# Editing a minibinder against transcription elongation factor GreAB

The target was the bacterial transcription elongation factor GreAB.

Target sequence: MSRAFVKEPDGDEVADDLPERKISSHPNYVTPRGQQLLQEQLQQAEAERQRLQGKEEMSAKQALARVERDLRYLRQRVTQSILVIPPDNPSEQVCFGMWIEVQEGETIRKFQIVGVDEALNNQQLTSWVSPLAKAVLGAEVGDLVQWQKPGGGVELEILSLGYVSMN

Starting binder: SMSPREKRLLKRFAELIDELEESKDPGEREEIKRLATIGLKAIRRIAKGVEDPEVLAEIERELEELVKRFEKGQ

All structures and effects on binding described here were computed predictions, not measurements.

## Step 1: R45L

On this prediction, R45L weakened binding, and the starting design remained the baseline. In the binder's second helix, R45 had formed a salt bridge with target E140 and a hydrogen bond to the V141 backbone. Leucine can do neither, which may explain why the variant could not be placed reliably.

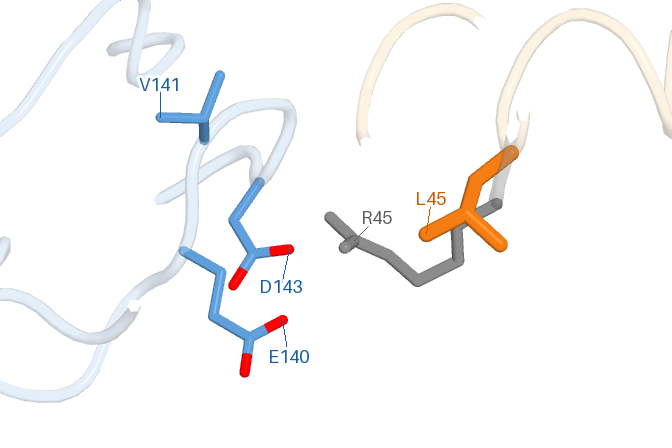
R45L near target E140, V141 and D143, with the old side chain gray, the new one orange and target residues blue. These views use one predicted model apiece and draw its polar contacts as dashes; a bond that most other predictions lack is treated as absent in the text.

## Step 2: G39A

According to the prediction, G39A bound far better and became the baseline. G39, in the second helix, had no consistent target contact, and alanine only grazed target V141. So little contact hardly explains the gain; alanine may have steadied the helix, which flexible glycine tends to destabilize.

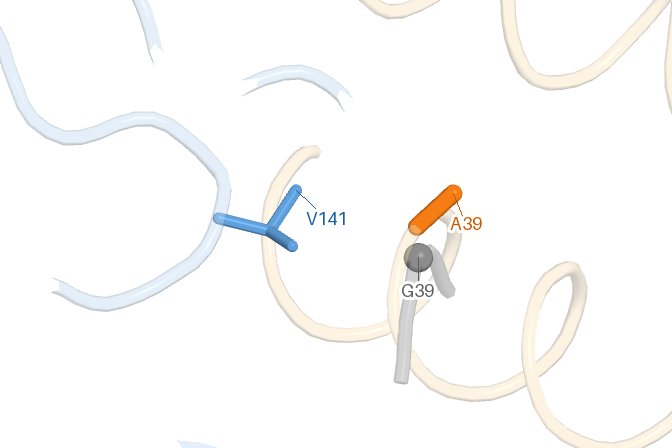
G39A beside target V141.

## Step 3: R34Y

With R34Y introduced, predicted affinity fell sharply, and the edit was dropped. R34, in the second helix, had hydrogen-bonded to the backbone of target L161. The tyrosine variant had no convincing bound arrangement, perhaps because a rigid ring could not reproduce arginine's flexible reach.

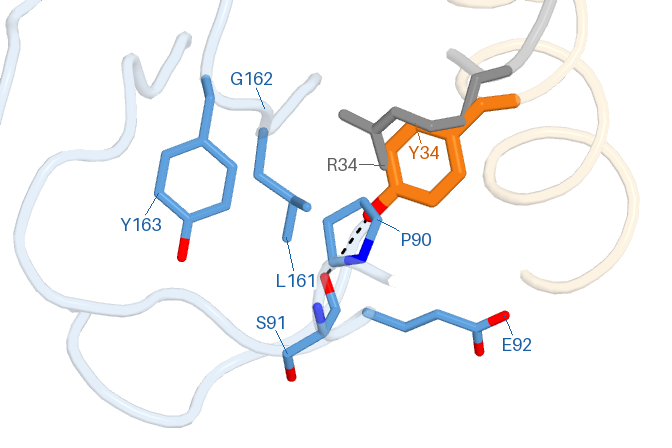
R34Y near target P90, E92 and L161.

## Step 4: L35K

Putting L35K into the binder raised predicted affinity, and the edit was kept. Leucine at this second-helix position had rested against target M166. Lysine preserved that contact and added a hydrogen bond to the V164 backbone, suggesting a benefit from engaging more of the target's C-terminal stretch.

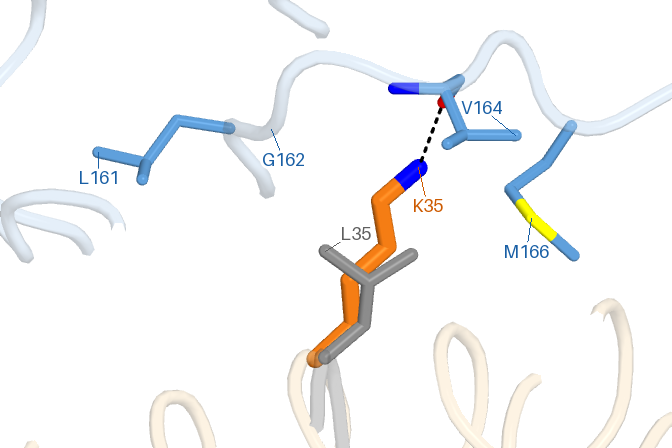
L35K near target V164 and M166.

## Step 5: E6I

E6I was predicted to strengthen binding and joined the baseline. Neither glutamate nor isoleucine at this first-helix position touched the target consistently, so the contacts did not explain the improvement.

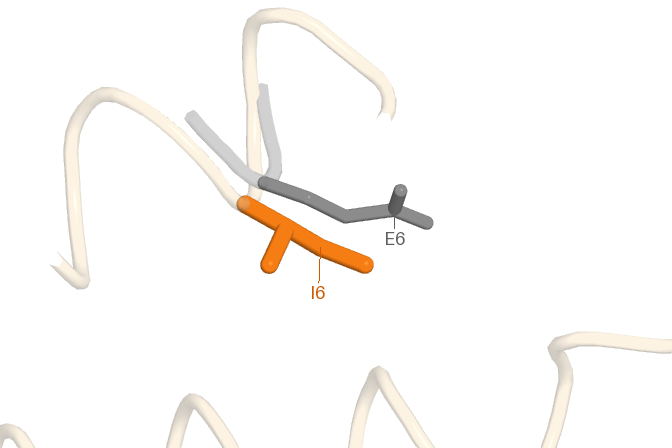
E6I, with no target residue close enough to draw.

## Step 6: R8P/L16I/I38L

The R8P/L16I/I38L variant bound better in the model, and all three edits were carried forward. In the first helix, P8 still touched target Q103 but gave up arginine's salt bridge with E157, while position 16 stayed off the interface. In the second, L38 kept isoleucine's contacts with target E92 and V141 and also reached L161.

Elsewhere, binder L9 gained packing against target E157 and L159, and binder R5 lost contact with E157. Broader hydrophobic packing may have outweighed the lost salt bridge, but no edit could be credited individually.

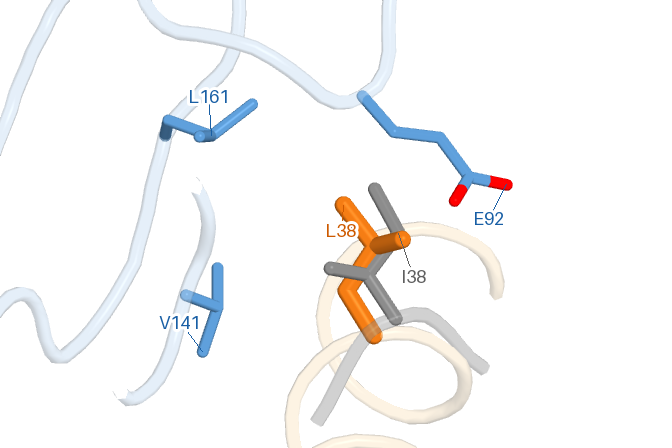
I38L among target E92, V141 and L161.

## Step 7: E19V

With E19V introduced, predicted affinity held about steady, and the baseline was unchanged. E19, in the first helix, had touched target M166 and N167 and hydrogen-bonded to the N167 backbone. Valine retained only the M166 contact, suggesting that the bond to the target's last residue contributed little.

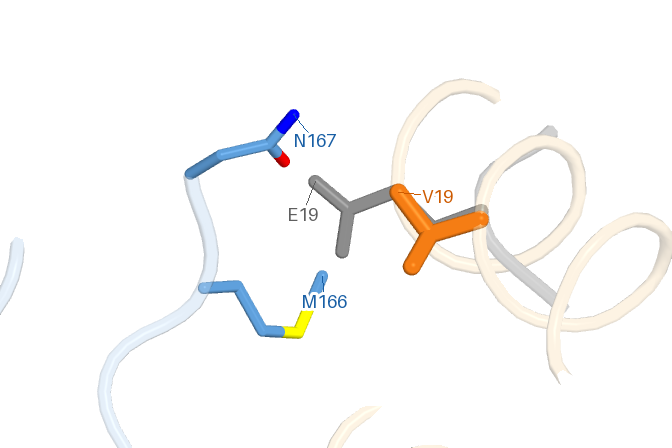
E19V near target M166 and N167.

## Step 8: R34F/K35Q/G49E

Putting R34F/K35Q/G49E into the second helix greatly lowered predicted affinity, and the set was discarded. R34 had contacted target P90 and the L161 backbone, K35 had engaged V164 and M166, and G49 had no regular partner. The variant found no dependable position on the target. A ring at 34 was a plausible cause, given R34Y, but the other edits could have contributed.

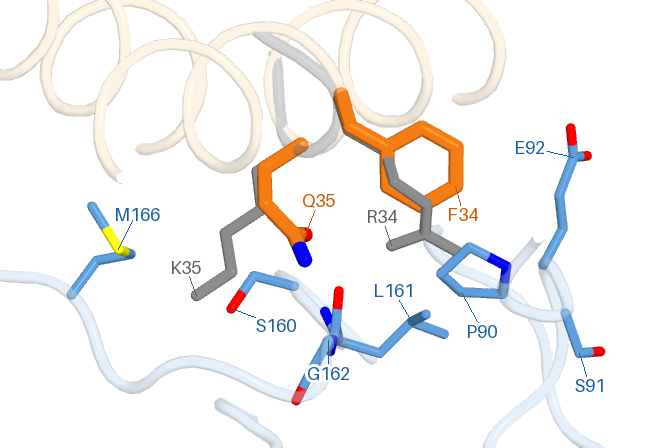
R34F and K35Q laid onto the earlier design's pose, near target P90, L161 and M166.

## Step 9: R45N

On this prediction, R45N made binding weaker, so arginine stayed. In this baseline R45 hydrogen-bonded to the target's V141 backbone and paired with D143. Asparagine made no lasting contact. Taken with R45L, this suggested that the acidic loop called for length and positive charge, and that polarity alone was insufficient.

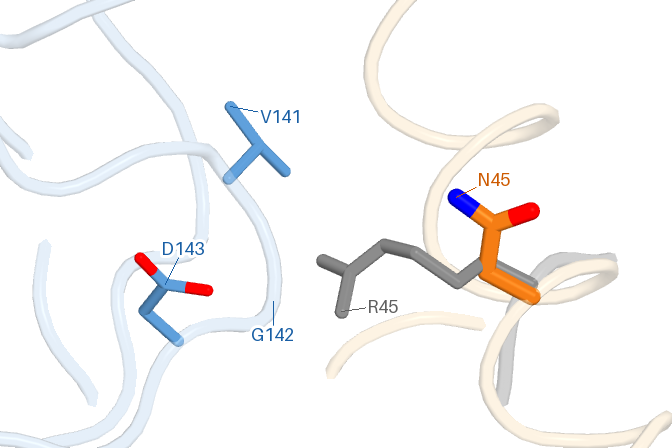
R45N near target V141, G142 and D143.

## Step 10: R5L/E19A/A39V

According to the prediction, R5L/E19A/A39V bound far worse than the baseline and was not kept. R5, in the binder's opening loop, had hydrogen-bonded to the target's G142 backbone and lain against L144. E19 had contacted target M166 and N167, and A39 had brushed V141.

No trustworthy complex emerged. Since position 19 had tolerated valine, losing R5's bond or putting a branched residue at 39 seemed likelier causes, though neither was tested alone.

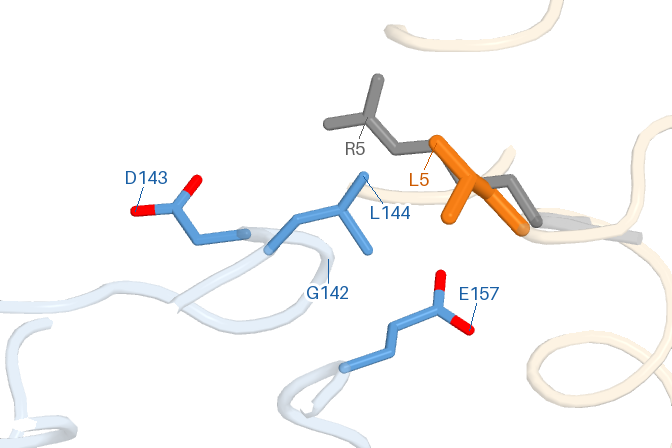
R5L laid onto the earlier design's pose, near target G142, L144 and E157.

## Step 11: A42L

With A42L introduced, computed affinity dropped steeply, and alanine was retained. A42, in the second helix, had sat against target V141. The leucine variant could not be docked with confidence, plausibly because there was little room beyond alanine's methyl group.

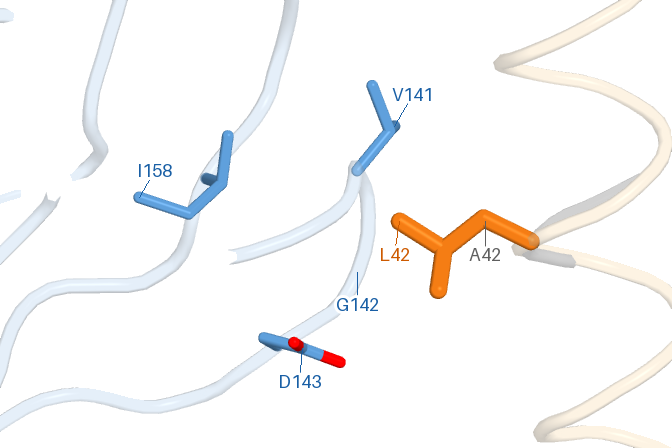
A42L laid onto the earlier design's pose, near target V141, G142 and I158.

## Step 12: A42K

Putting A42K into the binder cut predicted affinity heavily, and the baseline stood. Alanine's snug contact with target V141 again gave way to an uncertain placement. Both a hydrophobic and a charged replacement had now fared badly, pointing to size as the shared problem.

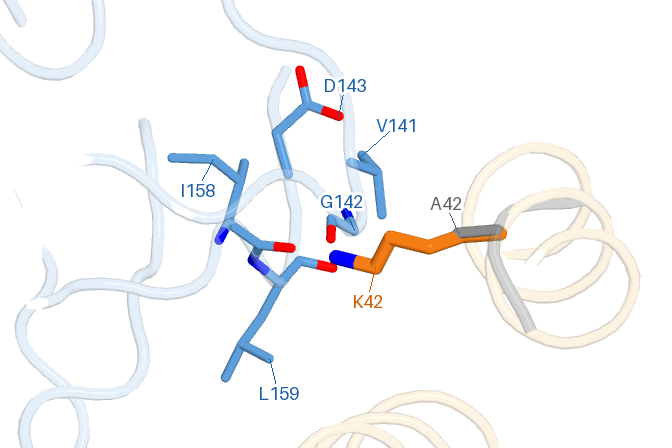
A42K laid onto the earlier design's pose, near target V141, D143 and I158.

## Step 13: L9E

L9E was predicted to make binding much weaker and was rejected. From the first helix, L9 had packed against target G142, E157 and L159. The variant had no well-defined binding mode. Glutamate probably sacrificed hydrophobic packing while bringing a negative charge close to E157.

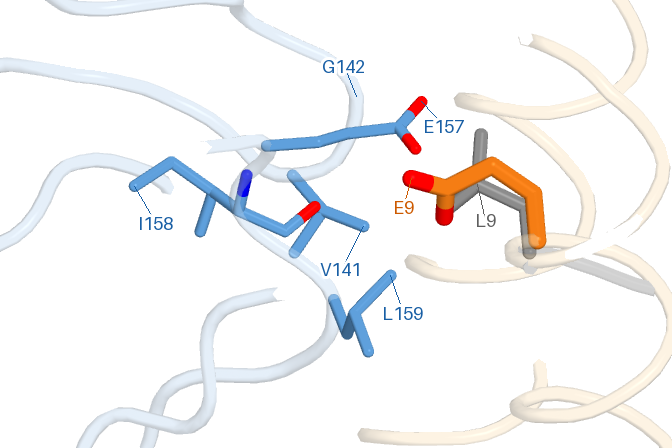
L9E laid onto the earlier design's pose, near target G142, E157 and L159.

## Step 14: K35F

The K35F variant bound about as well as the baseline in the model and was not adopted. Phenylalanine lost lysine's hydrogen bond to target V164 but spread across S160, L161, G162, V164 and M166. Binder R34 gained a bond to the target's P90 backbone, while binder R12 lost contact with L159. Wider packing apparently compensated, so the V164 bond was not essential.

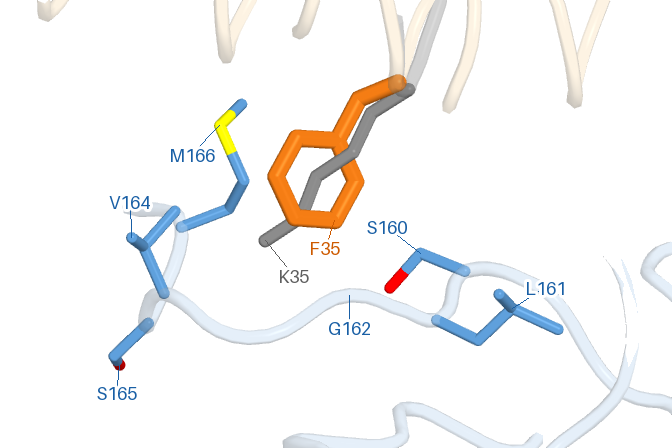
K35F along target S160, L161, G162, V164 and M166.

## Step 15: P8R/R12Q/E19D

With P8R/R12Q/E19D introduced into the first helix, predicted affinity fell, and the set was left behind. R8 restored the salt bridge with target E157; binder R5 regained contact with that residue, while binder L9 lost it. Q12 still touched target L159 but replaced arginine's salt bridge to E101 with a hydrogen bond. D19 only skimmed target M166 and N167.

Weaker pairing with E101 or altered L9 packing could have been responsible. Either way, recovering a salt bridge did not guarantee a better design.

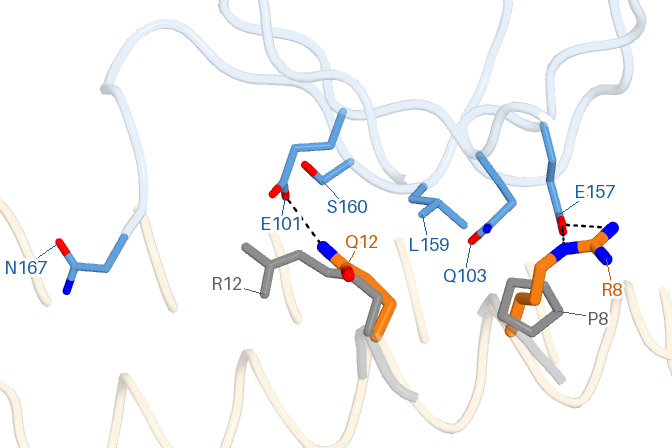
R12Q and P8R near target E101, Q103, E157 and L159.

## Step 16: E31F

Putting E31F into the second helix lowered predicted affinity, so glutamate remained. Both side chains lay against target V164, but binder K35, one helical turn away, lost its V164 hydrogen bond and M166 contact. The ring may have displaced its neighbor without offering anything in return.

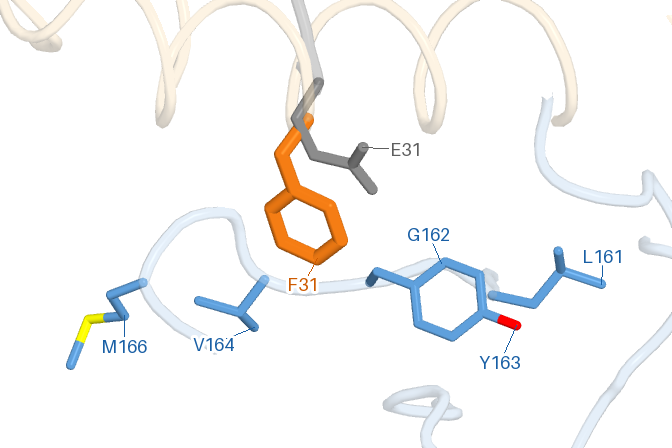
E31F near target Y163, V164 and M166.

## Step 17: E19D

On this prediction, E19D alone made little difference to binding, and it was not kept. The shorter aspartate touched target M166 but lost the contact and hydrogen bond with N167, much as valine had. This suggested that the decline in step 15 came from P8R, R12Q or the combination of edits.

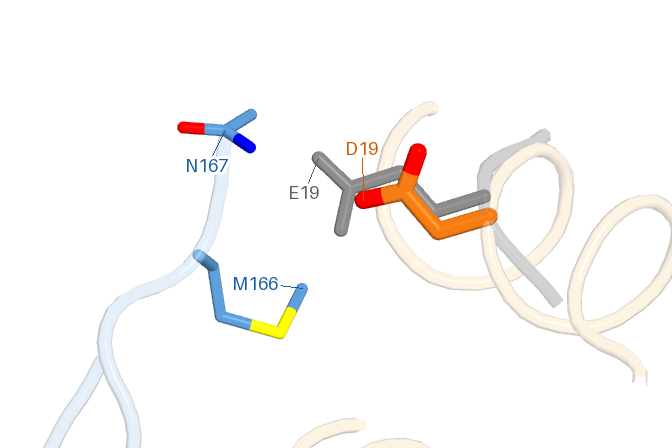
E19D near target M166 and N167.

## Step 18: K35R

According to the prediction, K35R bound much like the baseline, so lysine stayed. Arginine preserved the interactions with target V164 and M166, added hydrogen bonds to S160 and the G162 backbone, and packed against L161 and G162. The extra contacts brought no clear gain, perhaps because ordering a flexible side chain and stripping away its water offset them.

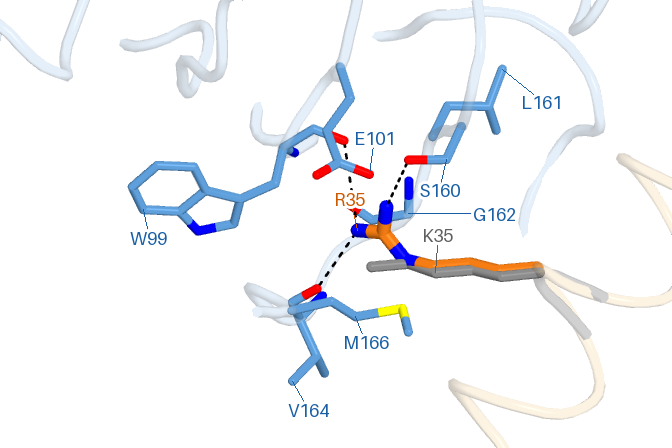
K35R near target S160, G162, V164 and M166.

## The final design

The best design carried E6I/R8P/L16I/L35K/I38L/G39A. It was predicted to bind far better than the starting binder, with a confidently modelled interface.

Final binder: SMSPRIKPLLKRFAEIIDELEESKDPGEREEIKRKATLALKAIRRIAKGVEDPEVLAEIERELEELVKRFEKGQ

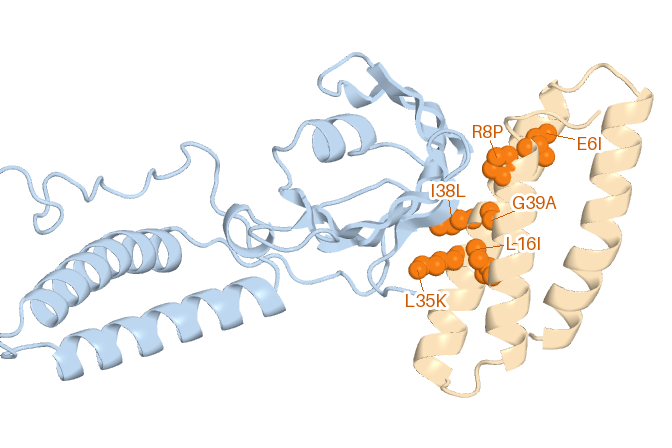
The final complex, with the target pale blue, the binder pale orange and side chains that differ from the start as orange spheres.

## What this target wants from a binder

The predictions favored close, nonpolar packing around target V141, G142, L159 and L161. On the binder, that meant leucine at 9, a small alanine at 42, and alanine over glycine at 39. L38 also packed here, although it arrived with other edits.

Around this patch, they favored long, positively charged side chains that could reach backbone groups and acidic residues. The clearest cases were binder R34 at target L161 and binder R45 at V141 and D143. Binder R5, R12 and K41 engaged target G142, E101 and E92 respectively, but none was tested alone.

Near the target's C terminus, the predictions were more permissive. Binder position 35 did about equally well with lysine, arginine or phenylalanine, and lysine had improved on leucine. Position 19 accepted glutamate, aspartate or valine. Away from the interface, isoleucine at 6 was favored for reasons that remained unclear.

The predictions argued against bulk at 42, a negative charge at 9, aromatic rings at 31 or 34, and shorter, uncharged residues at 45.